Substitutions in a nanobody modelled against a MerR family regulator

The starting design is a nanobody (VHH) that sits against a largely helical patch of a MerR family transcriptional regulator from Aeromicrobium. All structures here are predictions, and each effect on binding is a computational judgment of the modelled interface, not a measurement.

Target sequence: MADPHEAAEAEPTPGEGLTWGVSAAADQLGVATSTLRTWDRRYDVGPAFRTTGGHRRYSAADIDRVRRMADLIDAGATPESAARVVLDAVPPVE

Starting nanobody, numbered sequentially along the chain: QVQLVETGGGLVQPGGSLRLSCTASGFDSSYSLGTWYRQAPGKQRELVAVIWTSDGSTNYTDSVRGRFTISRDNTKNMVYLQMNSLKPEDTAVYYCNVDSKSSWGQGTQVTVSS

Computed backbone of the complex, before any changes:
Amino acid sequence: MADPHEAAEAEPTPGEGLTWGVSAAADQLGVATSTLRTWDRRYDVGPAFRTTGGHRRYSAADIDRVRRMADLIDAGATPESAARVVLDAVPPVE
Amino acid sequence: QVQLVETGGGLVQPGGSLRLSCTASGFDSSYSLGTWYRQAPGKQRELVAVIWTSDGSTNYTDSVRGRFTISRDNTKNMVYLQMNSLKPEDTAVYYCNVDSKSSWGQGTQVTVSS
Repeated sequence: MADPHEAAEAEPTPGEGLTWGVSAAADQLGVATSTLRTWDRRYDVGPAFRTTGGHRRYSAADIDRVRRMADLIDAGATPESAARVVLDAVPPVE
Repeated sequence: QVQLVETGGGLVQPGGSLRLSCTASGFDSSYSLGTWYRQAPGKQRELVAVIWTSDGSTNYTDSVRGRFTISRDNTKNMVYLQMNSLKPEDTAVYYCNVDSKSSWGQGTQVTVSS
């Protein structure tokens, strides 16, 4: 079966624009691929889309959400609390 | 290194309101976010609210949603927490934070008791 390293280049998905595999997303975010997989598996912070082979595809919005989680953890939040606040962020007023 | 000073705490009755302020000084770059945390005696510090600089979006932990409002004044490096409908469970020392390089401030005590 296909190797999970298919993340070398961004790919479009229907209705989502460009997407990135786990390796490309990890490179953009400056985190390990294992961290992205753990955040998705344990905290539901990950992409909505997977390929037929089950490989994760991160949209720009997914990457932004993961970046926000990383920033919160750097600012002192636990992963669990960070995940809760990034999944349901309230749109800005004004 | 950013220094953080929290103010605005105090003693208030249930149902009351307080407005907390966070001054961030010694910083010469934009922050990506502003946050408030709280720590009750014998408990770990917990995230309460966040505001992201990029688009001004906010979020809150479930226990304060609808009662607390975080806001920011970028021109003064200030982050605020408006706390309404306060409950005894909100009693804690409140801390702010703005990035990974910040040292925690001393916090500001909020006590809600009848």

The binder's Leu33, Val50 and Trp52 gather around target Leu72, while Ser54, Asp55 and Ser57 of CDR2 make polar bonds to target Arg68. Framework residues Tyr37 and Trp104, with Asn97 of CDR3, hold the target's Ala75 to Ala77 turn. Each variant is built on and compared with the reference, the best design so far. Substitutions are always in the binder.

The first variant is Leu33Gly/Ser100Ala. Leu33 in CDR1 rests against target Asp71 and Leu72, and Ser100 in CDR3 against Asp74. The pair scores below the reference. Gly33 has no lasting contact, Ala100 lies by Asp71, and binder Asn97 loses its hydrogen bond. Lost cover over Leu72 is a plausible cause.

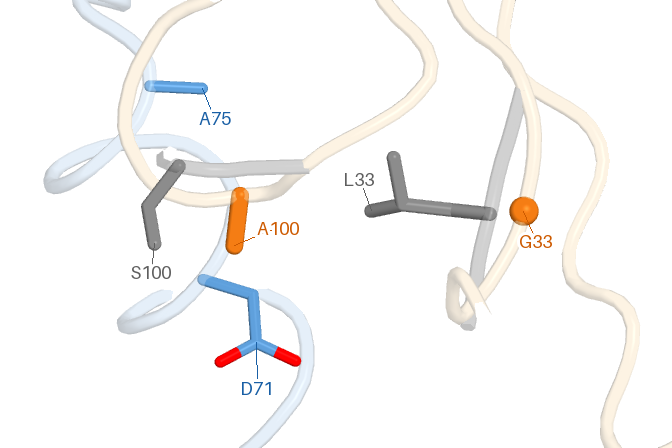
Leu33Gly/Ser100Ala near target Asp71 and Ala75, with old side chains gray, new ones orange and target residues blue. The close-ups each come from a single predicted structure, whose polar contacts are dashed; the text counts only contacts that most of the models share.

Val50Ile/Ser57Thr enlarges two CDR2 residues: Val50 touches target Leu72 and Val85, and Ser57 hydrogen-bonds to Arg68. The variant is predicted to bind worse. Its placement is uncertain, so contacts cannot show which added methyl group matters.

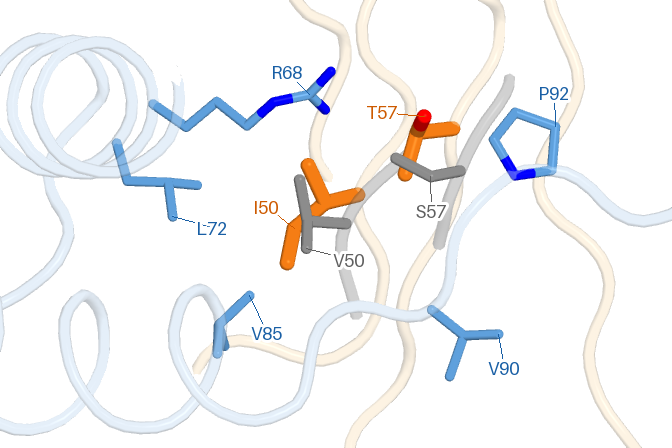
Val50Ile/Ser57Thr with target Arg68, Leu72, Val85, Val90 and Pro92.

In Trp52Phe/Gly56Asp, also in CDR2, the tryptophan spans target Arg68, Leu72, Val85 and Val86, while the glycine only grazes Pro92. This pair is expected to enhance affinity and becomes the reference. Phe52 contacts Arg68, Leu72 and Ala89, Asp56 meets Pro92, and binder Ser57 gains Ala89. The smaller ring may let the loop settle better, though either substitution could contribute.

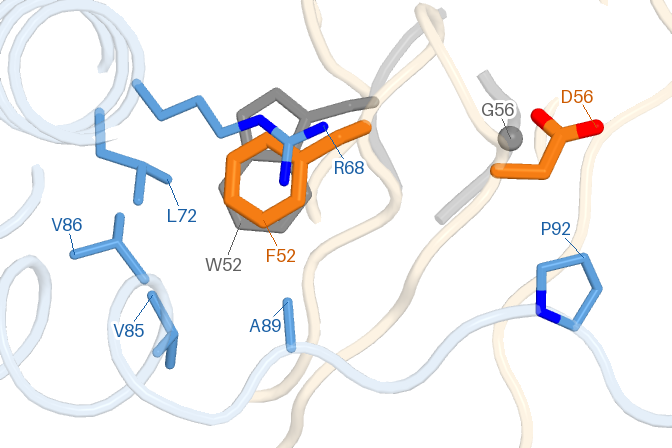
Trp52Phe/Gly56Asp with target Arg68, Leu72, Val85, Val86, Ala89 and Pro92.

Leu33Pro/Phe52Ser replaces the leucine on target Asp71 and Leu72 and the ring on Arg68, Leu72 and Ala89. It scores far below the reference and yields no reliable arrangement. Serine probably leaves a hydrophobic gap, and proline may distort CDR1.

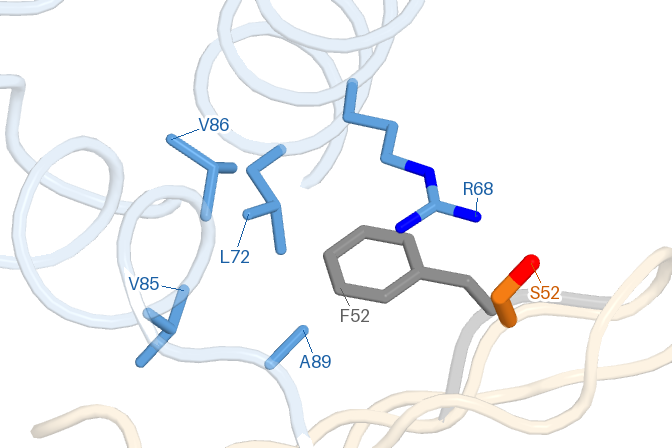
Phe52Ser laid onto the reference pose, with target Arg68, Leu72, Val85, Val86 and Ala89.

Ser57Val alters a residue that bonds to target Arg68 and now also touches Ala89. It is predicted to be deleterious. Valine contacts Ala89 and Pro92 but cannot hydrogen-bond through its side chain, and binder Phe52 and Asp56 each lose a contact. Nonpolar packing seems a poor exchange for the arginine bond.

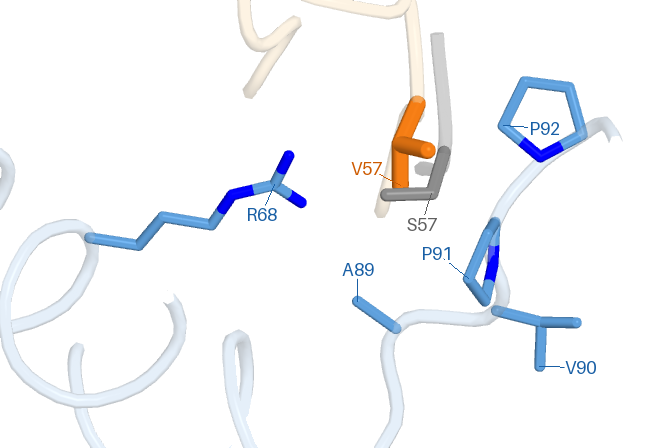
Ser57Val with target Arg68 and Ala89 to Pro92.

Ser32Asn/Ser57Pro changes the same serine along with one in CDR1 that hydrogen-bonds to target Asp71. It is inferior by the score. Asn32 keeps that bond, but Pro57 merely brushes the target, and binder Ser54 also lets go of Arg68. The thinner network around the arginine is the likelier cause.

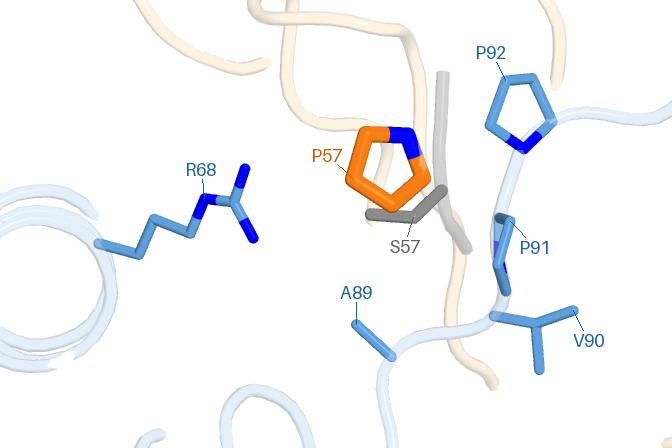
Ser57Pro with target Arg68 and Ala89 to Pro92.

Asp28Thr removes a charge from a CDR1 position with no persistent target contact. It scores above the reference and is carried forward. Thr28 also stays clear of the target, and binder Asn59 loses a bond to the Asp88 backbone, so contacts do not explain the gain.

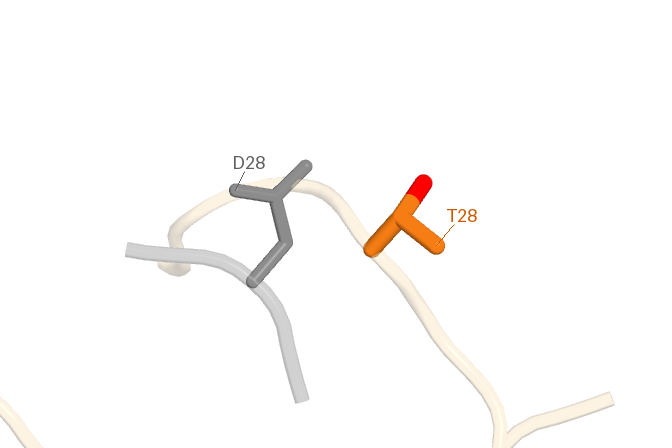
Asp28Thr, with the old binder laid onto the new pose and no target residue close enough to draw.

Leu33Val/Ser57Gln shortens the side chain on target Asp71 and Leu72 and lengthens the one on Arg68 and Ala89. The variant is predicted to bind better and becomes the reference. Both new residues keep their predecessors' partners. Binder Phe52 moves from Ala89 to Val85, and Asp99 comes against target Asp71 despite their like charges, while Ser32 loses its hydrogen bond and Leu47 leaves Val85. The pair may refine the fit while preserving the arginine bond.

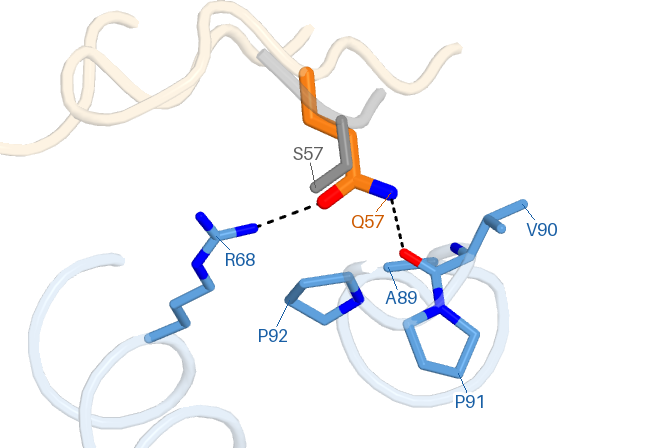
Ser57Gln with target Arg68 and Ala89 to Pro92.

Val33Leu/Val98Thr restores the leucine beside target Asp71 and Leu72 and adds a hydroxyl at a CDR3 position that skims Asp74 and Ala75. It is expected to reduce affinity sharply. Leu33 keeps both partners and Thr98 remains marginal, but binder Tyr37, Leu47 and Phe52 lose packing on Ala77, Ser81 and Val85, respectively. New contacts form at Val85, suggesting a less favorable seating that cannot be assigned to either substitution.

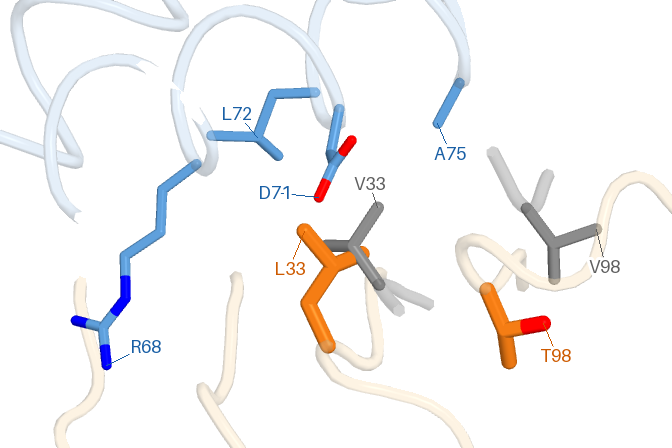
Val33Leu/Val98Thr with target Arg68, Asp71, Leu72 and Ala75.

Val50Ala trims the side chain bridging target Leu72 and Val85. It scores far below the reference. Alanine hardly reaches Leu72, binder Phe52 loses Val85, and binder Asp62 approaches the like-charged Asp88. Although Leu47 and Asn59 pick up contacts with Val85, the two lost methyl groups probably leave a costly cavity.

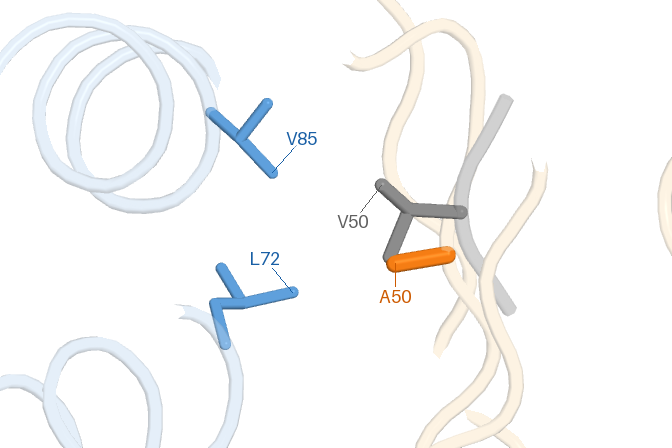
Val50Ala with target Leu72 and Val85.

Phe52Trp/Gln57Ser returns two positions to their starting residues. Phe52 lies on target Arg68, Leu72 and Val85, and Gln57 engages Arg68 and Ala89. The pair is predicted to be strongly deleterious. Tryptophan keeps all three partners and serine still bonds to Arg68, but the Ala89 contact disappears, as does the backbone bond from binder Lys101 to target Asp74. Both losses may matter.

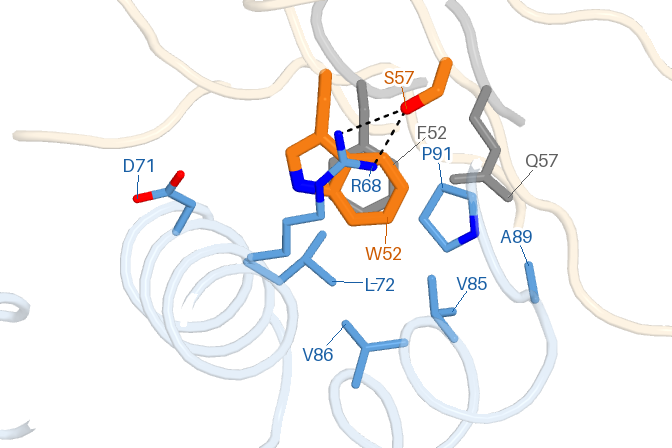
Phe52Trp/Gln57Ser with target Arg68, Asp71, Leu72, Val85, Val86, Ala89 and Pro91.

Phe52Trp alone changes the ring on Arg68, Leu72 and Val85 while retaining Gln57. It is inferior by the score, though less so than the pair. The ring's partners are unchanged, yet Lys101 again loses its backbone bond, so the extra bulk may shift the binder. The comparison also suggests that glutamine suits position 57 better than serine, perhaps through its longer reach.

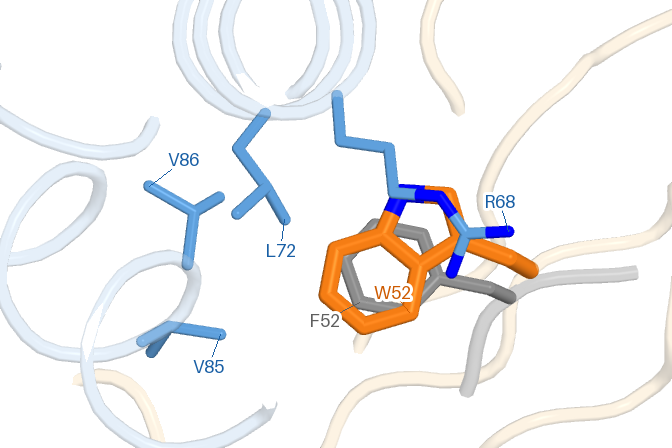
Phe52Trp with target Arg68, Leu72, Val85 and Val86.

Ser54Asp puts a negative charge on a CDR2 residue that hydrogen-bonds to target Arg68. It is predicted to bind worse. Asp54 forms a salt bridge with the arginine but also sits near target Asp64, and the CDR3 contacts rearrange. With binder Asp55 and Asp56 adjacent, repulsion probably outweighs the new bridge.

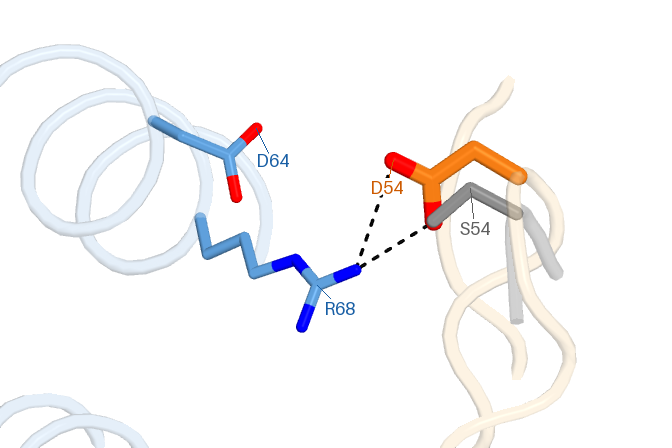
Ser54Asp with target Asp64 and Arg68.

Thr35Tyr/Asn97Arg enlarges a CDR1 residue that lightly touches target Leu72 and Ala75, and the asparagine that packs against Ala75 and bonds to its backbone. It scores far below the reference, with no dependable placement. There may be too little room by the turn for such large side chains.

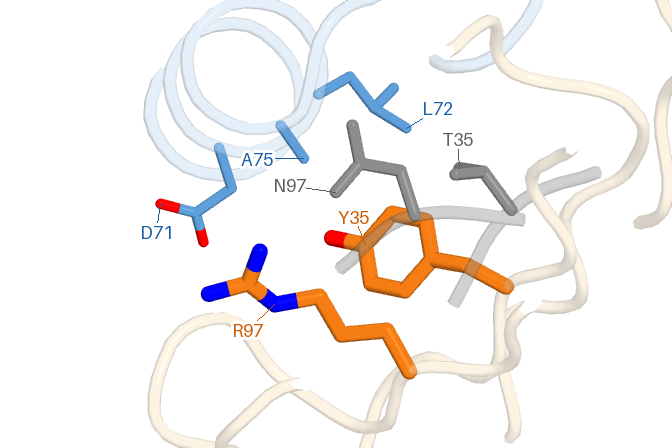
Thr35Tyr/Asn97Arg with target Asp71, Leu72 and Ala75.

Ser32Asn/Asn97Trp changes that asparagine together with the serine resting on target Asp71. It is expected to reduce affinity greatly. The binder shifts, neither new residue holds a contact, and Phe52 and Ser54 lose their links to Val85 and Arg68, respectively. Crowding at position 97 would fit both variants there, although neither isolates it.

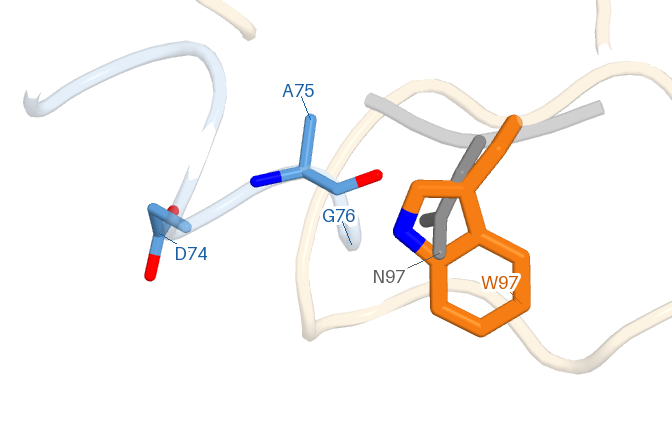
Asn97Trp with target Asp74, Ala75 and Gly76.

Lys101Gln neutralizes a CDR3 residue that lies against target Asp74 and shares a backbone hydrogen bond with it. It is predicted to bind far worse, and the model cannot place it with confidence. Glutamine could make the same backbone bond, so the positive charge may be what matters beside this acidic stretch.

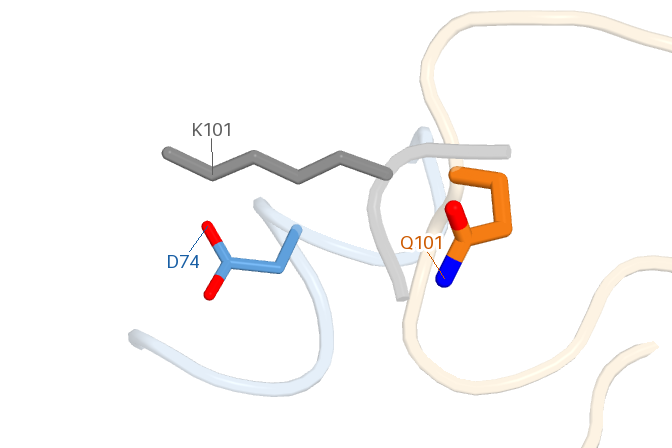
Lys101Gln laid onto the reference pose, with target Asp74.

Asp99Glu lengthens the CDR3 acid that rests against target Asp71. It scores below the reference. Glu99 stays near the like charge but loses the packing, and binder Leu47 leaves Ser81. The longer chain apparently keeps the repulsion without the fit.

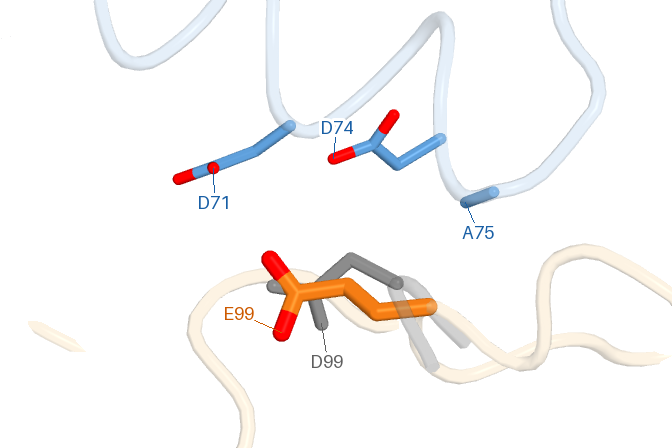
Asp99Glu with target Asp71, Asp74 and Ala75.

The best design overall is therefore the reference set by Leu33Val/Ser57Gln, carrying Asp28Thr/Leu33Val/Trp52Phe/Gly56Asp/Ser57Gln in all. It scores far above the start, and its interface is predicted with confidence.

Final nanobody: QVQLVETGGGLVQPGGSLRLSCTASGFTSSYSVGTWYRQAPGKQRELVAVIFTSDDQTNYTDSVRGRFTISRDNTKNMVYLQMNSLKPEDTAVYYCNVDSKSSWGQGTQVTVSS

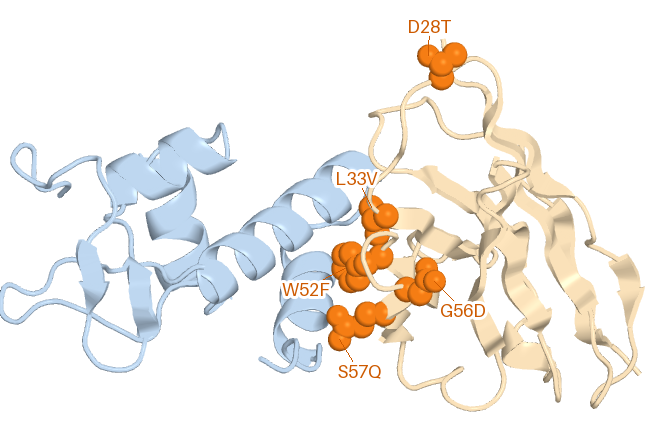
The final complex, with the target pale blue, the binder pale orange and side chains that differ from the start as orange spheres.

The predictions favor a binder that covers target Leu72 and Val85 with moderately sized hydrophobic side chains: valine at 50, phenylalanine rather than tryptophan at 52 and, on evidence from paired substitutions, valine at 33. Around target Arg68 they favor the salt bridge from binder Asp55, flanked by neutral hydrogen-bonding residues, Ser54 and Gln57. The Ala75 to Ala77 turn is held by the compact Asn97 and by Tyr37 and Trp104, the last two untested. Binder Lys101 appears important beside target Asp74, while binder Asn59 and Arg65 engage Asp88. The predictions argue against hollowing out the hydrophobic center, adding bulk by the turn, making position 57 nonpolar, placing an acid at 54, lengthening the acid at 99 or neutralizing Lys101.